Minibinder variants against a Fusobacterium dUTPase

The target is deoxyuridine 5'-triphosphate nucleotidohydrolase from Fusobacterium nucleatum subsp. nucleatum.

Target sequence: MKKVQVKVIREEGVELPKYETEGSAGMDVRANIKESITLKSLERILVPTGLKVAIPEGYEIQVRPRSGLAIKHGITMLNTPGTVDSDYRGELKVIVVNLSNEAYTIEPNERIGQFVLNKIEQIEFVEVEELDSTERGESGFGHTGK

Starting binder sequence: DERDLSVEELQGLQEEFRANFRKAFALVRAGSPPFLYPGMTPAQILRALDRHQAELDRMFDEAIREAAQ

Predicted starting complex, target first:
């Protein structure tokens, strides 16, 4: 798997995220909070990570939930947009929400989400007068268009 | 301590979370969005909620499939 260098600055005491296995798509990120925080149903909090990064141009970081935490406890992320752009230099933060009916307590340094590095492309429009015909044609959204 | 969940338990949790998504959708439509980012319209918030619900449903579908083996 190809690796891309990403410069990082971390606060004192913050552990750098790592891939758990060689084939992992994402890194678990930890909550950089000093005291436990309890989230009631449908409450949300902006959780700092203690990390700042310089993502290379042509890449983004997607913020994703941890599957076990999401499934078992309803703790997920509502980052919108769900991406960190390559020119962002601020602290990486995640919006955590409780979708369960039970209160959940986030502890300091708990793994609360995942960062996934993705290569992205930008559109360069080439303006034309007519588009090539296809079988699908102008029939979007999963139908053949009769 | 975190044991594997049964199909029935996973289905119950999935429906519980769907119900809370429905509540969030209703609040946005009523003009009281629970999850507001600066610069987002209600339409943008609804699309974001829809994407997150779809993602969570996929995770549950996969977990249910595995538990049924």

Every structure and outcome here reflects how a prediction model sees the interface, and none is a laboratory measurement.

What happens when the binder is mutated from N to D at position 20? Predicted binding is reduced. N20, in the binder's first helix, rests against target L99 and hydrogen bonds to its backbone and to target N101. With aspartate, the binder cannot be placed reliably. Aspartate has nearly the same shape but carries a charge and lacks the amide's hydrogen bond donor, either of which may matter. The starting design remains the baseline.

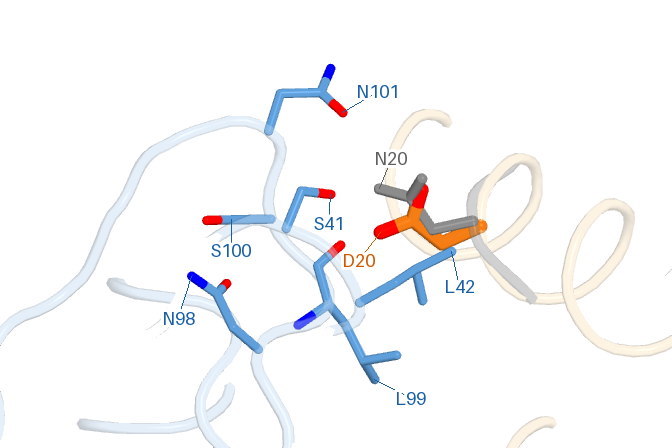
N to D at position 20, laid onto the baseline pose, with the old side chain in gray, the new one in orange and target residues including L42, L99 and N101 in blue. In every panel, a dashed line is a polar contact in that particular model; only those that persist from model to model count as bonds in the text.

How does N to G at position 20 fare? The modelled interaction gets weaker, and the candidate has no dependable pose. Glycine removes the side chain that reaches target L99 and N101, and its flexibility may also loosen the helix. Asparagine stays.

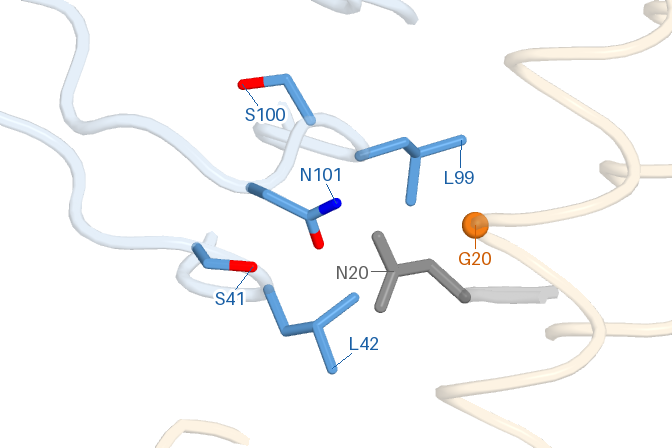
N to G at position 20, near target L42, L99, S100 and N101.

What does E to R at position 2 do? It reduces predicted binding. E2, in a loop at the start of the binder, hydrogen bonds to target H73, whereas the arginine candidate's placement is uncertain. A positive charge may sit poorly near target K72, though there are no reliable new contacts to confirm this.

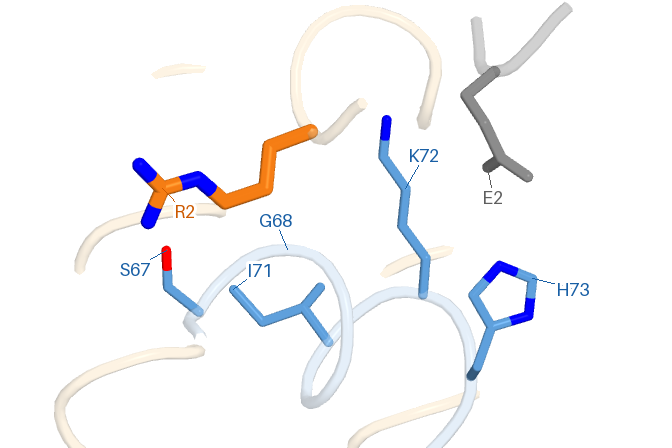
E to R at position 2, laid onto the baseline pose beside target I71, K72 and H73.

And E to Y at position 2? Predicted binding is improved. The hydrogen bond to target H73 is gone, but the tyrosine lies against target S67, G68, I71 and K72, and binder Y37 gains contact with target R44. A broad, uncharged ring seems to suit this helical patch better than either charged side chain. This candidate becomes the baseline.

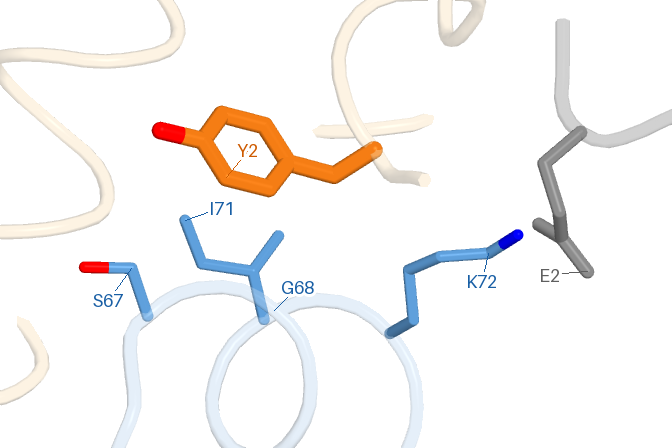
E to Y at position 2, with the old binder laid onto the new pose beside target S67, G68, I71 and K72.

What follows from F to Y at position 17? The modelled interaction gets much stronger. F17, in the binder's first helix, already nestles among target I71, G74, L99 and S100. Tyrosine keeps that packing and adds hydrogen bonds to the backbone of target I71, K72 and G74. A target helix ends here, and such ends expose carbonyl groups, so the added hydroxyl probably supplies a partner they lack. The baseline now carries both Y2 and Y17.

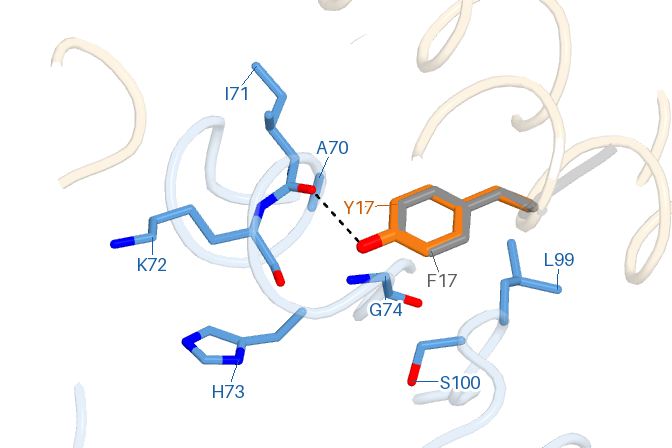
F to Y at position 17, among target I71, K72, G74, L99 and S100.

How does Y to D at position 17 compare? Predicted binding is greatly reduced, and no trustworthy arrangement of the complex emerges. Aspartate is probably too short to reach the target backbone around I71 to G74, and it puts a charge where a ring meets the nonpolar side chains of target I71 and L99.

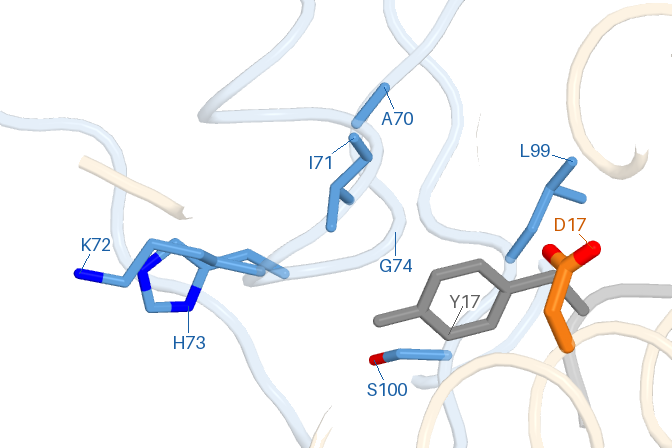
Y to D at position 17, with target I71, K72, G74 and L99.

What is the effect of E to P at position 55? The modelled interaction weakens. E55, in the binder's second helix, leans on target P65, while proline keeps no consistent contact. Binder R51, H52 and L56 also lose interactions with target P81, N79 and A70, respectively, although binder F35 gains target R44 and binder M59 gains target A70. Proline cannot donate a backbone hydrogen bond, so the changes along this helix suggest a distortion.

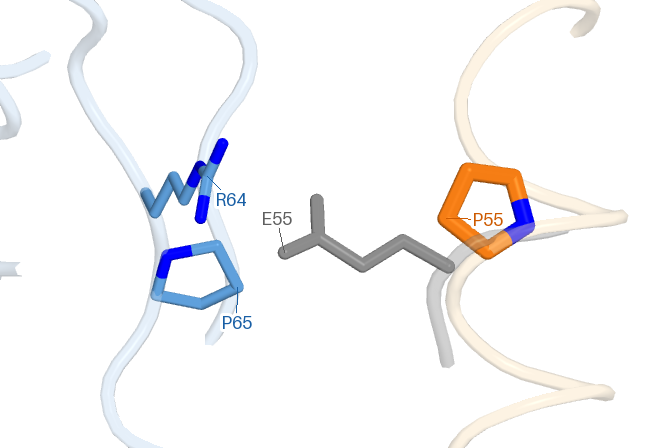
E to P at position 55, beside target R64 and P65.

What about N to E at position 20? Predicted binding falls sharply. In the baseline, binder N20 touches target L42 and L99 and hydrogen bonds to the L99 backbone and N101. Glutamate leaves the binder without a credible pose. Like aspartate and glycine, it has no side-chain donor, which suggests that the site depends on asparagine's neutral amide.

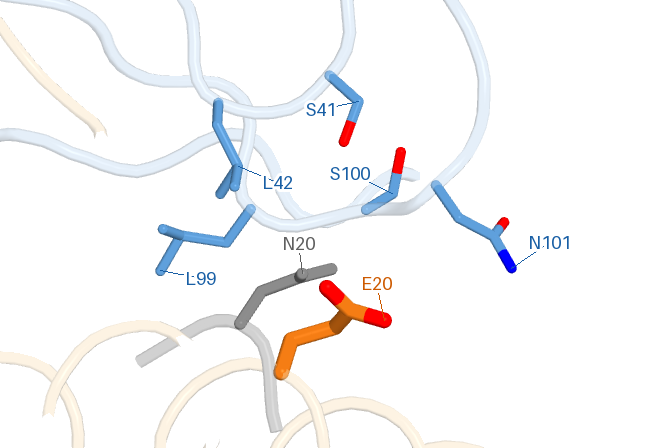
N to E at position 20, near target L42, L99, S100 and N101.

How does the design respond to L to D at position 10? The modelled interaction gets much weaker. L10, in the binder's first helix, only grazes target I71, yet the aspartate candidate cannot be positioned with confidence. So faint a contact does not explain the loss. Leucine may support the binder's own fold, or a charge may be costly beside this nonpolar patch.

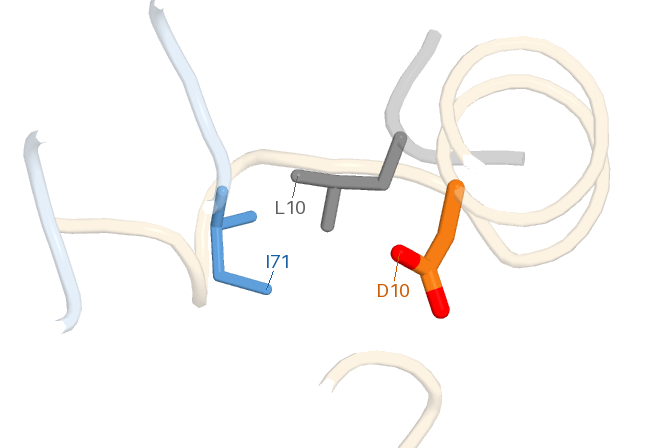
L to D at position 10, with target I71.

What comes of Y to M at position 17? There is a large reduction in predicted binding. Methionine merely brushes target L99, giving up the ring's packing and its hydrogen bonds to the backbone of target I71, K72 and G74. Elsewhere, binder E16 and Y37 pick up target S100 and N79, binder L56 trades target A70 for T76, and binder H52 loses its bond to target N79. A flexible hydrophobic chain apparently cannot stand in for the ring and its hydroxyl.

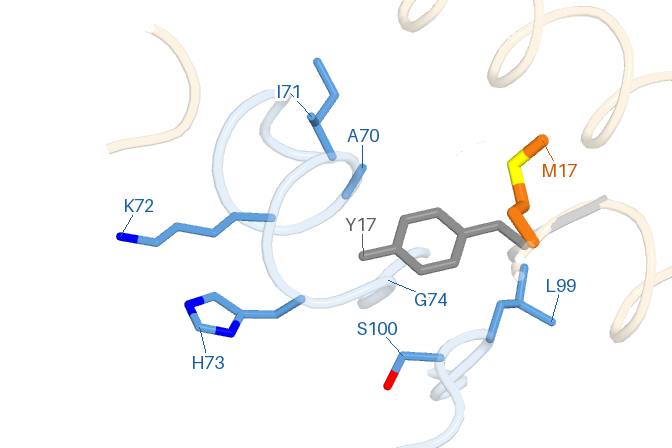
Y to M at position 17, among target I71, K72, G74, L99 and S100.

Where does P to N at position 34 lead? Predicted binding is essentially unchanged. P34, in the loop between the binder's helices, makes only glancing contact with target R44. Asparagine hydrogen bonds to that arginine through its own backbone, while binder R51 loses contact with target P81. The added bond brings no evident net gain, and proline stays.

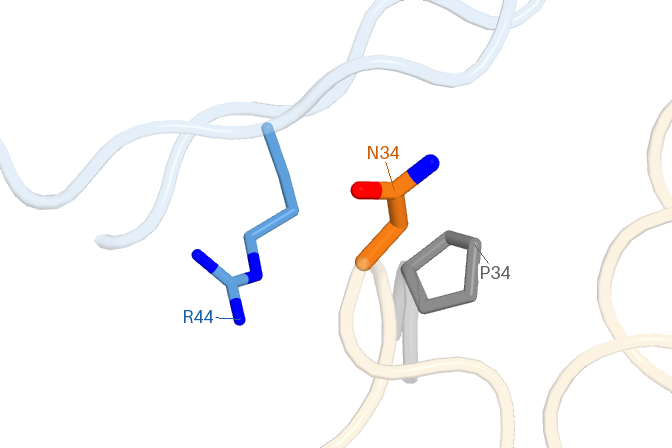
P to N at position 34, beside target R44.

What does M to E at position 59 bring? The modelled interaction is weaker. M59, in the binder's second helix, lies against target P65 and S67, and glutamate replaces this packing with a hydrogen bond to S67. Binder F35 gains contact with target R44, but binder N20, L36 and R51 lose interactions with target L42, R44 and P81, respectively. Nonpolar coverage seems more useful here than a bond from a charged group.

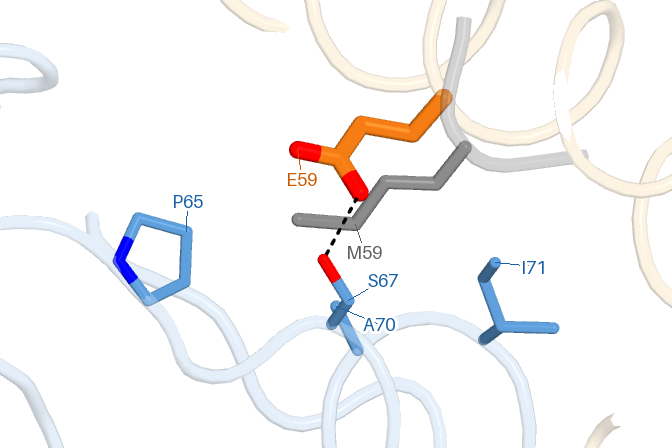
M to E at position 59, near target P65, S67, A70 and I71.

How does L to W at position 13 turn out? Predicted binding is much reduced. Both side chains, on the binder's first helix, only skim target I71. Binder M59 gains contact with target A70, but binder Y17 loses its hydrogen bond to the backbone of target K72. The bulky ring may disturb the seating of Y17, a helical turn away, though these contacts explain the size of the drop only in part.

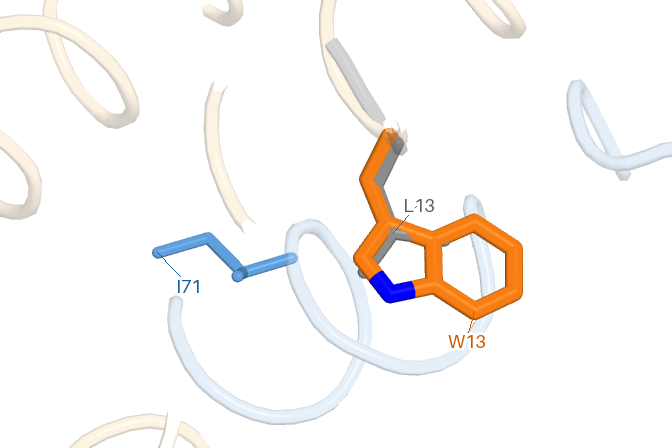
L to W at position 13, with target I71.

What happens with Y to L at position 37? The modelled interaction is about as strong as before. In the binder's central loop, tyrosine contacts target R44, L46 and I95, while leucine contacts target R44, L78 and I95. This largely nonpolar surface appears to accept either an aromatic or an aliphatic partner. The baseline keeps tyrosine.

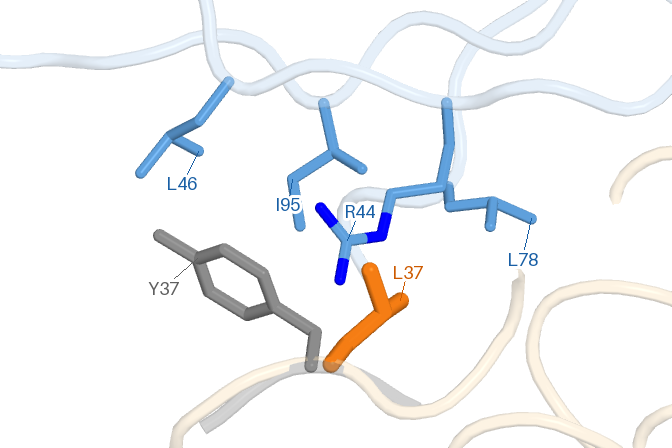
Y to L at position 37, among target R44, L46, L78 and I95.

And P to D at position 34? Predicted binding holds roughly steady. As with asparagine, the new residue's backbone hydrogen bonds to target R44, which proline scarcely reaches, and binder F35 now contacts R44 too. Even a negative charge near this arginine shows no clear benefit, so the mutation is not carried forward.

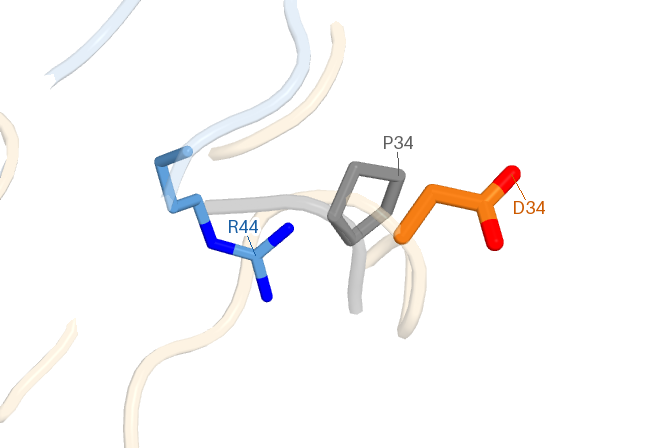
P to D at position 34, beside target R44.

What is the result of H to A at position 52? Predicted binding is improved. H52, in the binder's second helix, presses against target M77 and L78 and hydrogen bonds to the backbone of target M77 and N79. Alanine only lightly touches target T76, M77 and L78, while binder N20 gains a hydrogen bond to the backbone of target S100. The local contacts do not explain the gain. Perhaps the smaller residue lets the binder settle better, or alanine steadies the helix. This candidate becomes the baseline.

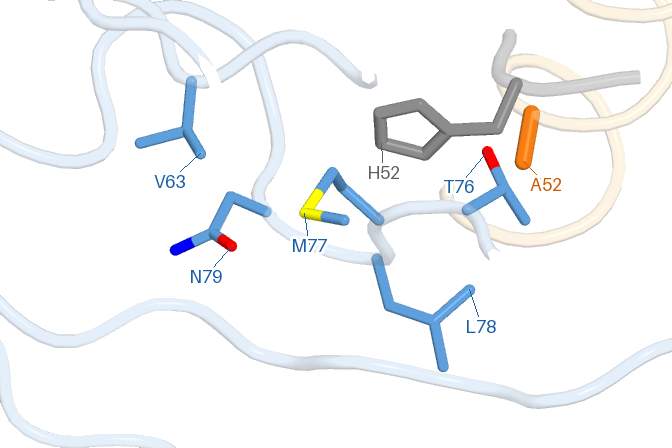
H to A at position 52, near target T76, M77, L78 and N79.

The best design of the series combines E to Y at position 2, F to Y at position 17 and H to A at position 52. Its predicted binding is greatly improved over the start, and its interface is modelled with confidence.

Final binder sequence: DYRDLSVEELQGLQEEYRANFRKAFALVRAGSPPFLYPGMTPAQILRALDRAQAELDRMFDEAIREAAQ

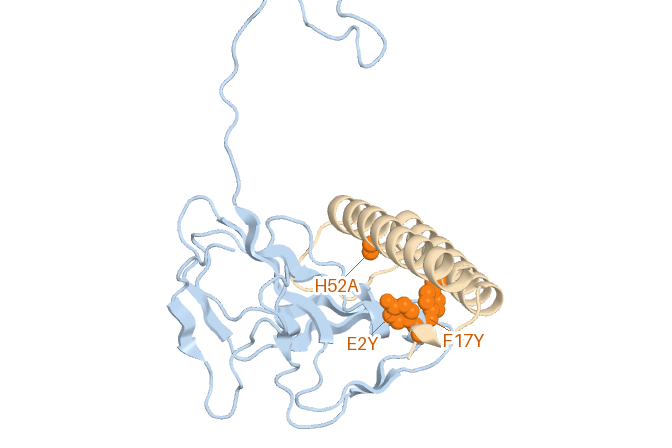
The whole final complex, with the target in pale blue, the binder in pale orange and the side chains that differ from the start as orange spheres.

What, then, does this target want from a binder? The predictions favor a first helix anchored by tyrosine at position 17 and asparagine at position 20. The tyrosine packs against target I71 and L99 while bonding to the backbone from I71 to G74, and the asparagine bonds to the target loop from L99 to N101. They also favor an aromatic ring at position 2 against target S67, I71 and K72, a small side chain at position 52, and methionine at position 59 over target P65, S67 and I71. Binder E55 forms a salt bridge with target R64 in the final model. Binder L49, L56 and F60 add nonpolar contacts with target L78, A70 and I71, although no candidate tests them.

The predictions disfavor acidic residues at binder positions 10, 17, 20 and 59, arginine at 2, methionine at 17, glycine at 20, tryptophan at 13 and proline at 55. They favor keeping the leucines at 10 and 13 despite their slight contact with the target, while loop positions 34 and 37 tolerate the substitutions tried.